The target is a DUF4296 domain-containing protein from Bacteroidota.

Target sequence: MLKQLISISLIVVLSTACSFKKQTAEISPDSVFTEDSMKLLLIDFYLTEASLRQLERSGKDVSLHSVHYYDLMLEKYNCDTSKITRSYQYWSRQPEKLQQLTNQALDSLIIMETILQDKK

Starting nanobody (VHH) sequence: QVQLVETGGGLVQPGGSLKLSCAASGSIGRVLFEGWYRQAPGKQRELVATMVFRVGTDSEDSVKGRFTISRDNAKNTVYLQMNSLKPEDTAVYYCNALYVSRGVQDYWGQGTQVTVSS

Folding the sequences together gives this model.
């Protein structure tokens, strides 16, 4: 389970991780995203959701665009949905760590937004 | 606070069909993961079907081809279409949703009973 400014090396790590088979109820750490990869996935998720919200405000069809955007996101991580599901199930059992990763992802987006606003 | 409410359970004969609904209410963040689980008496709760990013679907081997997860974005409702039901599908079915906003919010419904029996 088994997904910019941060690093291009994320793509290499995620590609290697995507070769794992589907898991049973017990989830191996080797079959899921690492902490760093999970953080980058969350950043991509937030950016995708923000882009879809912008399209909605401009009156465009969000349902068609959301399928396309999330298909591109899955393709970027070279994974079927099983890897993302396993990673969520694994990290959801560590709620303090998952909260930390979420906060770090949001902090990264706030910093990027601040940099863009300073260019006005 | 989000509440998840399952409906659509009941008694059905083998080979029959049911459609379960999971309606979400309350203040709702961004949904990362949605799933259906089931728990038969004396067994562990097991994953049945999942939806990631509202578009990526998967179902477990024991129900593949018979059960389909879907959602209606306007109603914020997730469905499980169950076809060709077998007695071994008898269980309490739970919906689950992970919302990610400023934090991670993992919600579970109270469950709906599905009984497959002649």
């Amino acid at each position: 389970m088994l997904k910019q400014l941060i690093s291009i090396s994320l793509i290499v790590v995620l590609s290697t991780a995507c070769s794992f088979k589907k898991q049973t109820a017990e989830i191996s750490p080797d079959s899921v995203f690492t902490e760093d990869s999970m953080k980058l996935l969350l950043i991509d998720f937030y950016l995708t959701e923000a882009s879809l919200r912008q399209l909605e405000r401009s009156g465009k069809d969000v349902s068609l665009h959301s399928v396309h955007y999330y298909d591109l996101m899955l393709e970027k991580y070279n994974c079927d949905t099983s890897k993302i599901t396993r990673s969520y199930q694994y990290w959801s059992r560590q709620p303090e760590k998952l909260q930390q990763l979420t906060n770090q992802a949001l902090d990264s987006l706030i910093i990027m937004e601040t940099i863009l606003q300073d260019k006005k | 606070q989000v509440q998840l409410v399952e409906t659509g359970g009941g008694l059905v004969q083998p080979g029959g069909s049911l459609k379960l609904s999971c309606a979400a209410s309350g203040s709702i963040g961004r949904v990362l993961f949605e799933g259906w689980y089931r728990q038969a008496p004396g067994k562990q709760r097991e994953l049945v079907a999942t939806m990631v990013f509202r578009v990526g679907t998967d179902s477990e081997d024991s129900v593949k081809g018979r059960f389909t997860i879907s959602r209606d974005n306007a109603k914020n409702t997730v469905y499980l279409q169950m076809n060709s039901l077998k007695p071994e599908d008898t269980a309490v079915y739970y919906c689950n949703a992970l919302y990610v906003s400023r934090g991670v919010q993992d919600y579970w419904g109270q469950g709906t009973q599905v009984t497959v029996s002649s």

All structures and outcomes described here were computed, and none was measured.

## Trial 1: V55T/S101R

The nanobody mutations V55T in CDR2 and S101R in CDR3 together reduced predicted binding. One put a hydroxyl in place of a methyl group, and the other added a long, positively charged side chain. Neither the starting design nor this variant could be placed reliably on the target, so contacts offered no explanation.

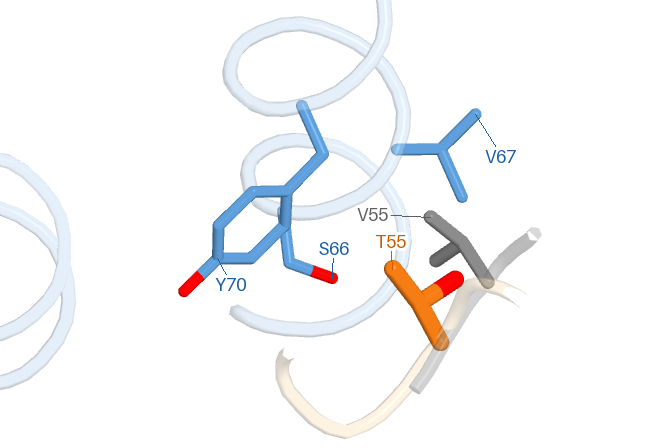
V55T is shown with the old side chain in gray, the new one in orange, and target residues S66, V67 and Y70 in blue. The close-ups each come from a single predicted structure, whose polar contacts are dashed; some don't hold up in repeat predictions, and the text doesn't count them.

## Trial 2: V55T

With V55T alone, the nanobody was again predicted to bind more weakly. Threonine resembles valine in shape, so the added polarity may have been the cost, although the binding mode remained uncertain.

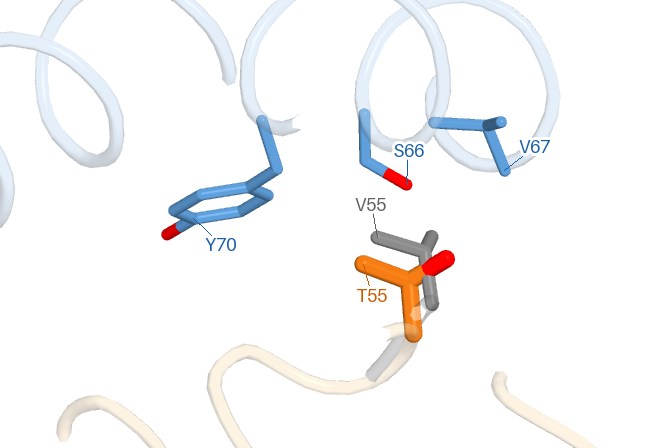
V55T is shown with target residues S66, V67 and Y70.

## Trial 3: R30M/F33W

The CDR1 pair R30M/F33W was expected to reduce affinity. Removing a positive charge and enlarging an aromatic ring gave no dependable model of the complex, and the two effects could not be separated.

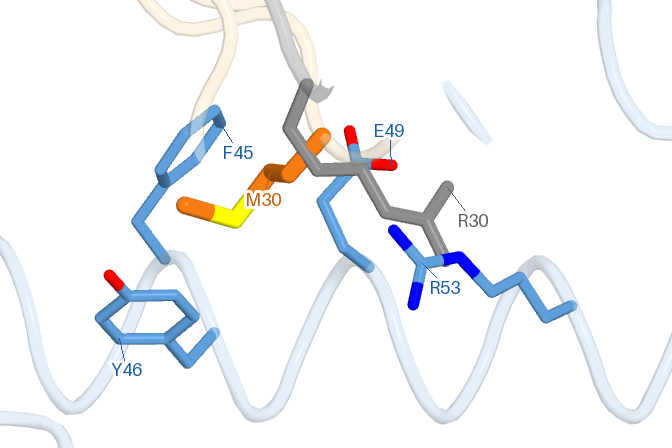
R30M is shown with target residues F45, Y46, E49 and R53.

## Trial 4: E34D/D58F

The E34D/D58F variant was predicted to bind worse. It shortened an acidic side chain in CDR1 and exchanged another in CDR2 for an aromatic ring, but its placement was too doubtful to interpret.

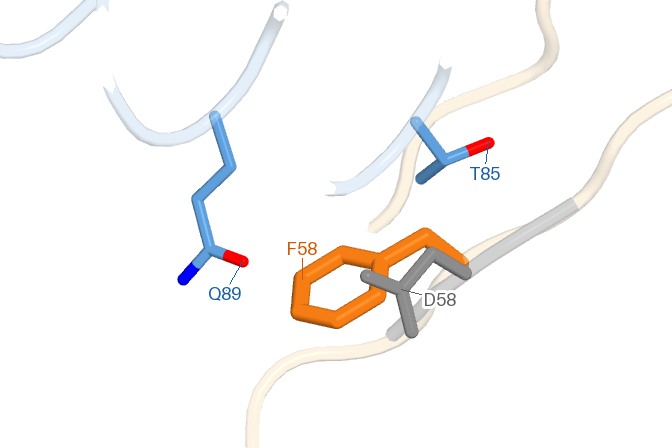
D58F is shown with target residues T85 and Q89, with the old binder superimposed on the new pose.

## Trial 5: D58E/S59T

Predicted binding was reduced by D58E/S59T. These conservative CDR2 mutations each added a carbon and left the binding mode unresolved. The starting design remained the parent sequence, the best design so far and the basis for the next trial.

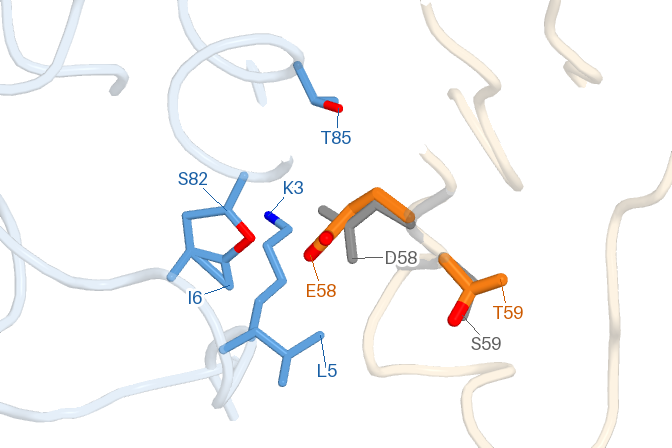
D58E/S59T is shown with target residues K3, L5, I6, S82 and T85, with the old binder superimposed on the new pose.

## Trial 6: R30P/V104S

R30P/V104S greatly improved predicted binding, and this variant became the parent sequence. The nanobody now had a well-defined position. Its P30, in CDR1, rested against target F45, Y46 and E49, while its S104, in CDR3, only grazed target Q99 and T102.

Proline's compact ring suits aromatic surfaces and can stiffen a loop, and serine tolerates solvent exposure better than valine. Either mutation could have contributed.

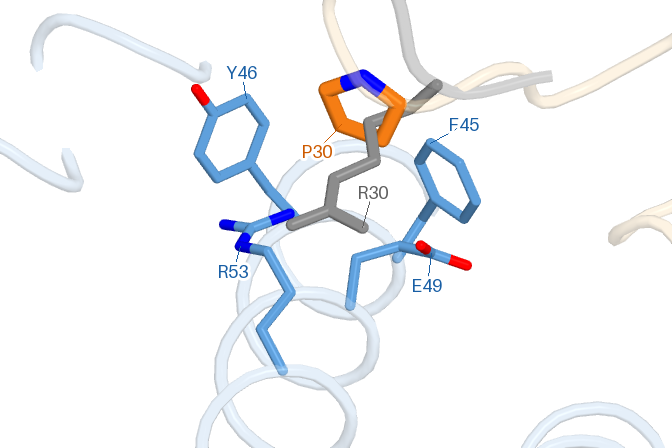
R30P is shown with target residues F45, Y46, E49 and R53.

## Trial 7: V100F

In CDR3, V100F was predicted to destabilize the complex. Valine had fitted against target L42, F45 and Y46. Phenylalanine gave up F45 and reached target T102, A105, L106 and L109.

Binder L32 and F53 also gained contacts, but F33 parted from target T85, V52 parted from target T81, and N96 lost its hydrogen bond to target Y88. The larger ring probably shifted the nanobody at the expense of these other sites.

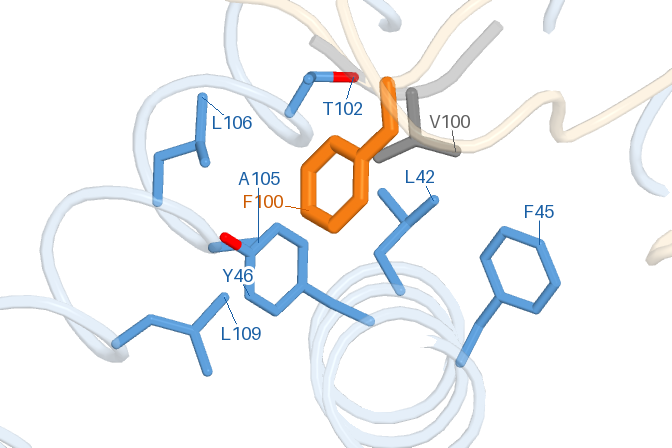
V100F is shown with target residues L42, F45, Y46, T102, A105, L106 and L109.

## Trial 8: S101R/R102Y

With S101R/R102Y in CDR3, the design was predicted to bind more weakly. Binder R102 had lain along target L106 and formed a salt bridge with target D107, whereas tyrosine found no lasting partner. Binder S101 had brushed target T102 and L106, and its replacement brought a positive charge near target R53. Moving the arginine by one position apparently traded attraction for repulsion.

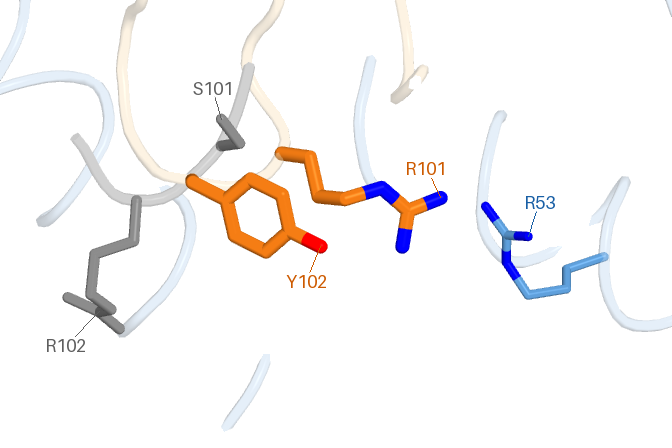
S101R/R102Y is shown with target residue R53, with the old binder superimposed on the new pose.

## Trial 9: N96L/S104L

The CDR3 pair N96L/S104L sharply reduced predicted binding. Binder L96 touched target Y88 but could not make asparagine's hydrogen bond, and binder L104 reached target L98. Meanwhile, binder R102 lost both target L106 and D107, and P30 lost target Y46. The new nonpolar contacts, along with hydrogen bonds gained by binder T50 and T57, seemed a poor exchange for these losses.

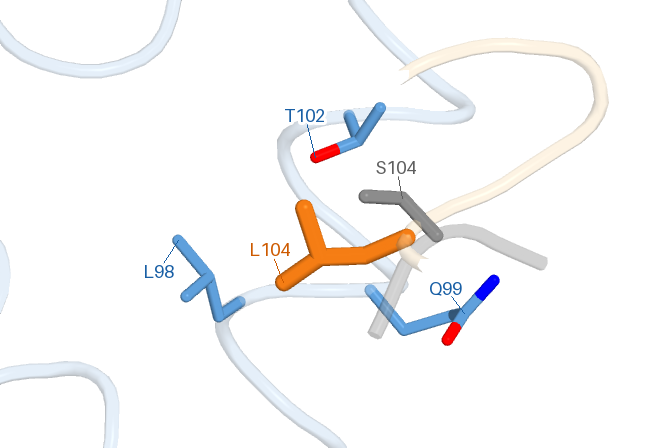
S104L is shown with target residues L98, Q99 and T102.

## Trial 10: F33L/R102K

F33L/R102K was expected to reduce affinity greatly. Binder L33 kept phenylalanine's partners, target T85 and Y88, but K102 only skimmed target N103 and L106 and made no salt bridge with D107. The hydrogen bond from binder N96 to target Y88 also disappeared. Arginine's reach and flat guanidinium group may matter beyond its charge, although the smaller residue at position 33 could have shared the blame.

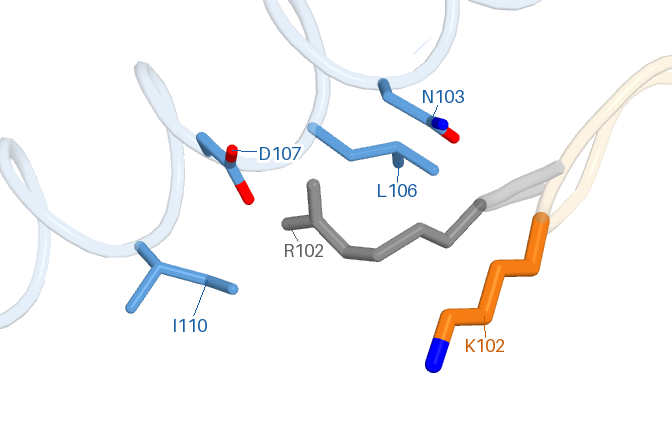
R102K is shown with target residues N103, L106, D107 and I110.

## Trial 11: V55I/V100T

The V55I/V100T variant was predicted to bind worse. Binder I55 sat more firmly against target Y70 than valine had. Binder T100 hydrogen-bonded to target Y46 but no longer covered target L42 and F45. The polar bonds probably did not repay the lost hydrophobic contact, though V100T was not tested alone.

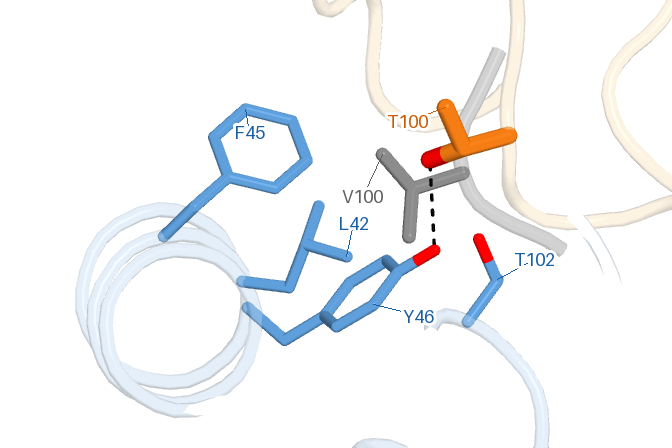
V100T is shown with target residues L42, F45, Y46 and T102.

## Trial 12: L32F

L32F in CDR1 was predicted to stabilize the complex and was carried into the parent sequence. Leucine had reached only target F45, whereas phenylalanine nestled among target M38, L41, L42, F45 and I84. Binder L98 also gained contact with the target's own L98. The gain belonged to this single mutation, most likely because the ring filled a hydrophobic pocket that leucine had left partly empty.

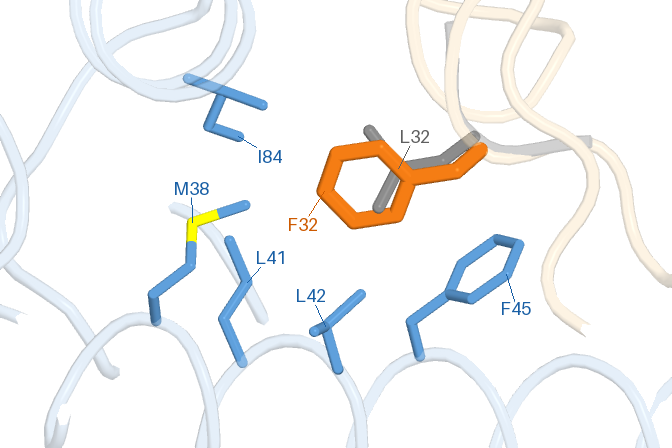
L32F is shown with target residues M38, L41, L42, F45 and I84.

## Trial 13: F32L/G103R

Predicted binding was reduced with F32L/G103R. The restored leucine again met only target F45. In CDR3, G103 had made backbone hydrogen bonds to target Q99 and N103, while arginine scarcely reached Q99. Binder S101 and Q105 gained hydrogen bonds, but apparently too little to compensate. Since the reversion alone would have been unfavorable, the effect of G103R remained uncertain.

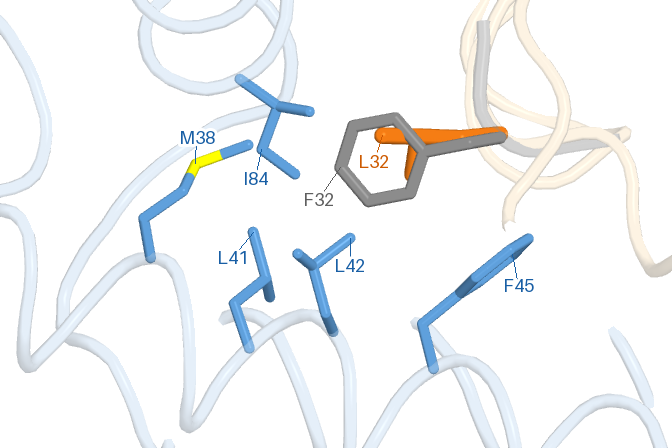
F32L is shown with target residues M38, L41, L42, F45 and I84.

## Trial 14: P30S/Q105Y

P30S/Q105Y left predicted binding essentially unchanged, and the parent sequence was retained. Binder S30 lost proline's contact with target Y46 but kept F45 and added a hydrogen bond to E49. In CDR3, Y105 leaned on target P95 and Q99, where glutamine had lacked a stable partner. Gains and losses may have cancelled, and proline was not indispensable in this combination.

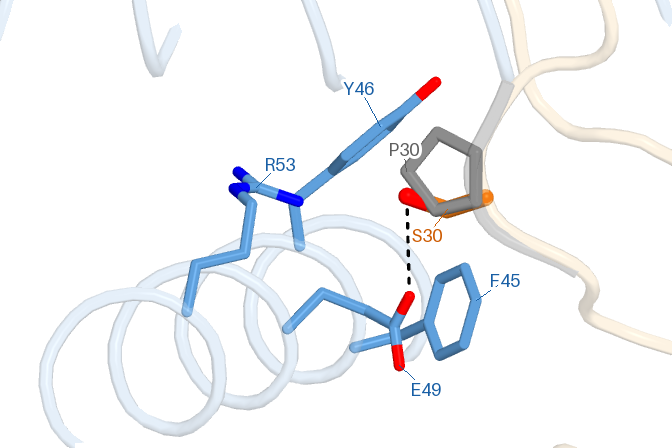
P30S is shown with target residues F45, Y46, E49 and R53.

## Trial 15: Q105Y/D106M

The Q105Y/D106M variant was predicted to bind about as well as the parent sequence and was not kept. Binder Y105 again met target Q99. Binder M106 lay against target Y88 and S92 but lacked aspartate's hydrogen bond to Y88, and V55 drew away from target S66 and Y70. This end of CDR3 appeared tolerant of different chemistries.

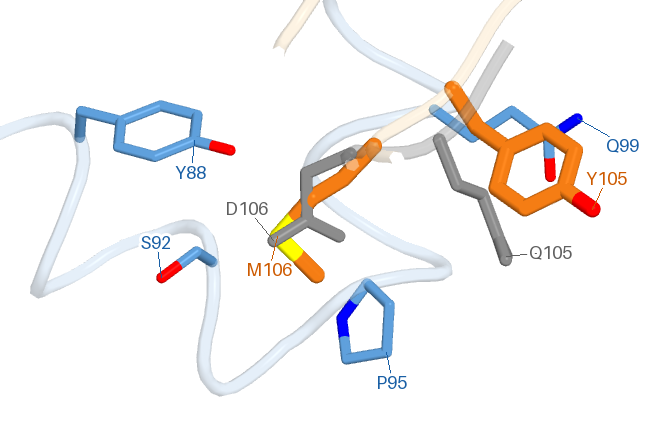
Q105Y/D106M is shown with target residues Y88, S92, P95 and Q99.

## Trial 16: L98M

Expected affinity was about the same after L98M in CDR3, so leucine stayed. Both side chains contacted target Y88 and L98, as suits two nonpolar residues of similar size. Gains at binder T50, F53 and V100 may have balanced losses at N96 and G103.

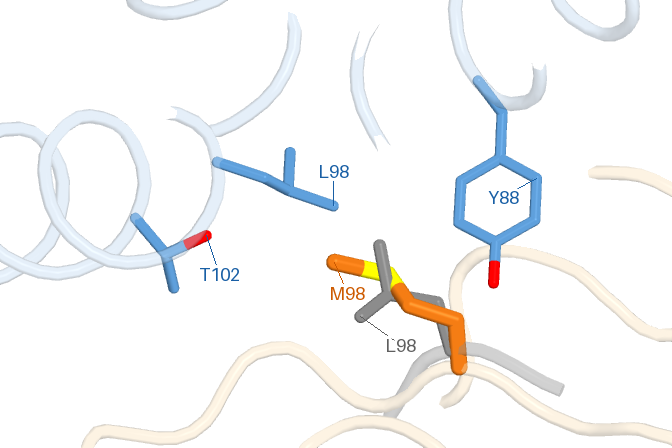
Binder mutation L98M is shown with target residues Y88, L98 and T102.

## Trial 17: G56V/R102S

G56V/R102S was predicted to destabilize the complex. In CDR2, V56 settled against target T81, which glycine had hardly reached. The short S102, however, lost the salt bridge to target D107 and most of the contact with target L106. That was the likelier cause, consistent with the tyrosine and lysine variants, although each carried a second mutation.

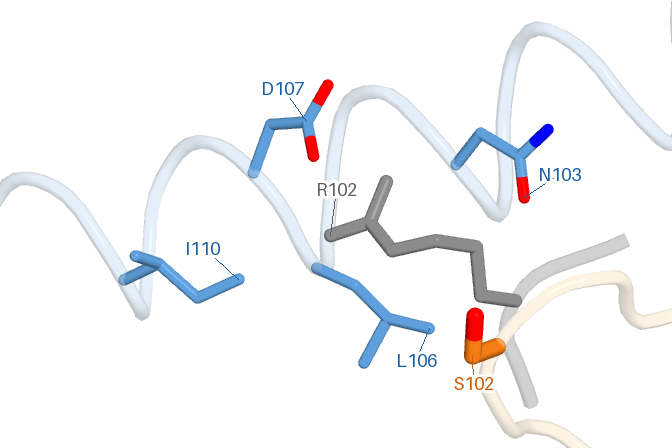
R102S is shown with target residues N103, L106, D107 and I110.

## Trial 18: G56Y/G103N

With G56Y/G103N, the design was predicted to bind more tightly and became the parent sequence. Where glycine had offered almost no contact, binder Y56 lay against target Y70, L74 and T81. It also hydrogen-bonded to the backbone of target Y70 and D71 and to the D71 side chain. Tyrosine's ring and hydroxyl suit such a nonpolar patch with a polar edge.

Binder N103 preserved the backbone hydrogen bonds to target Q99 and N103 and added a side-chain bond to the latter. Both mutations plausibly helped, outweighing a hydrogen bond lost between binder D106 and target Y88.

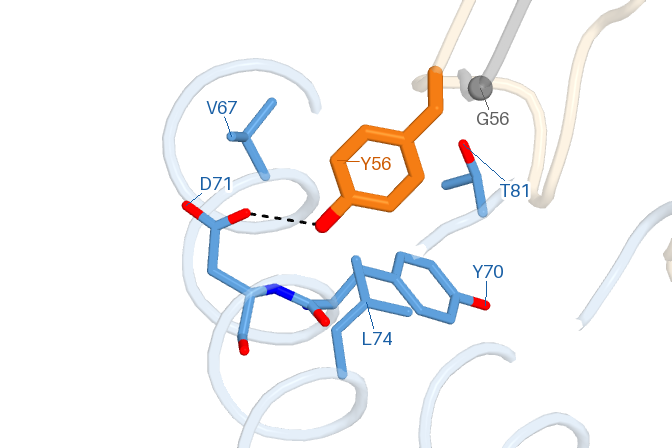
G56Y is shown with target residues V67, Y70, D71, L74 and T81.

## Trial 19: F53M/Y56V

The CDR2 pair F53M/Y56V greatly reduced predicted binding. Binder M53 kept target F45, Y70 and M73 but lost I84. Binder V56 still touched target Y70 and T81 but lost L74 and all of tyrosine's hydrogen bonds. More of the lost contacts lay at position 56, though removing either ring could have been costly.

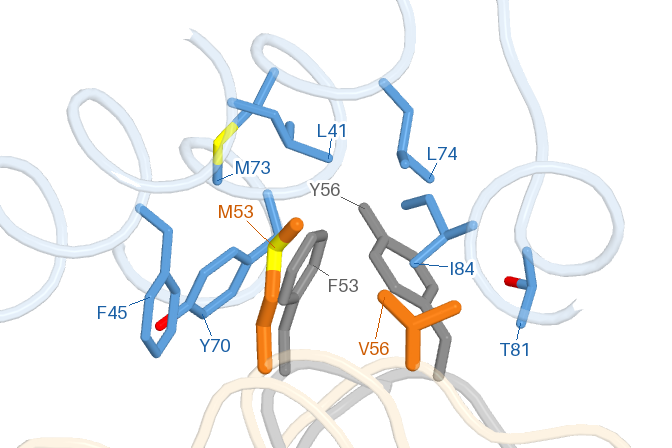
F53M/Y56V is shown with target residues L41, F45, Y70, M73, L74, T81 and I84.

## What the predictions favor

The best design came from trial 18. It carried R30P/L32F/G56Y/G103N/V104S and was predicted to bind far better than the starting nanobody, with a confidently modelled interface.

Final sequence: QVQLVETGGGLVQPGGSLKLSCAASGSIGPVFFEGWYRQAPGKQRELVATMVFRVYTDSEDSVKGRFTISRDNAKNTVYLQMNSLKPEDTAVYYCNALYVSRNSQDYWGQGTQVTVSS

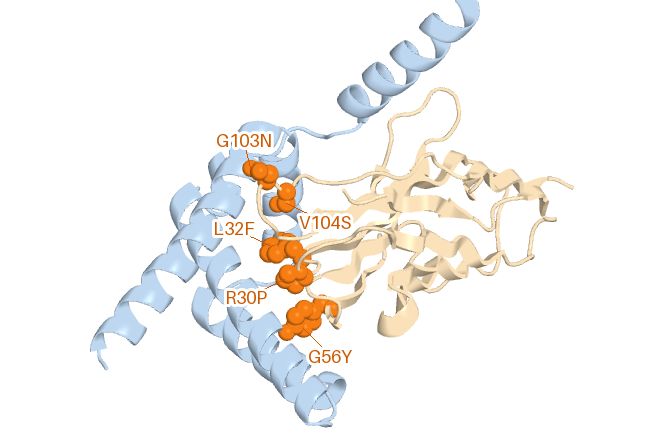
The final complex is shown with the target in pale blue, the binder in pale orange, and the side chains that differ from the start as orange spheres.

The predictions favored aromatic side chains on the hydrophobic faces of the target's helices. The clearest case was binder F32, in the pocket formed by target M38, L41, L42, F45 and I84. Paired mutations also supported binder F53 against target F45, Y70, M73 and I84, and Y56 beside target Y70, D71 and L74. Binder F33 covered target T85 and Y88.

Other binder positions favored a closer fit: a small residue such as proline or serine at 30, leucine or methionine at 98, and a compact, nonpolar valine at 100. The favored polar contacts joined binder R102 to target D107, binder N96 to target Y88, and binder position 103 to target Q99 and N103, though none was tested in isolation.

The predictions argued against a bulky or polar residue at binder position 100, a positive charge near target R53, shrinking the interface aromatics, and any change that sacrifices the salt bridge to target D107.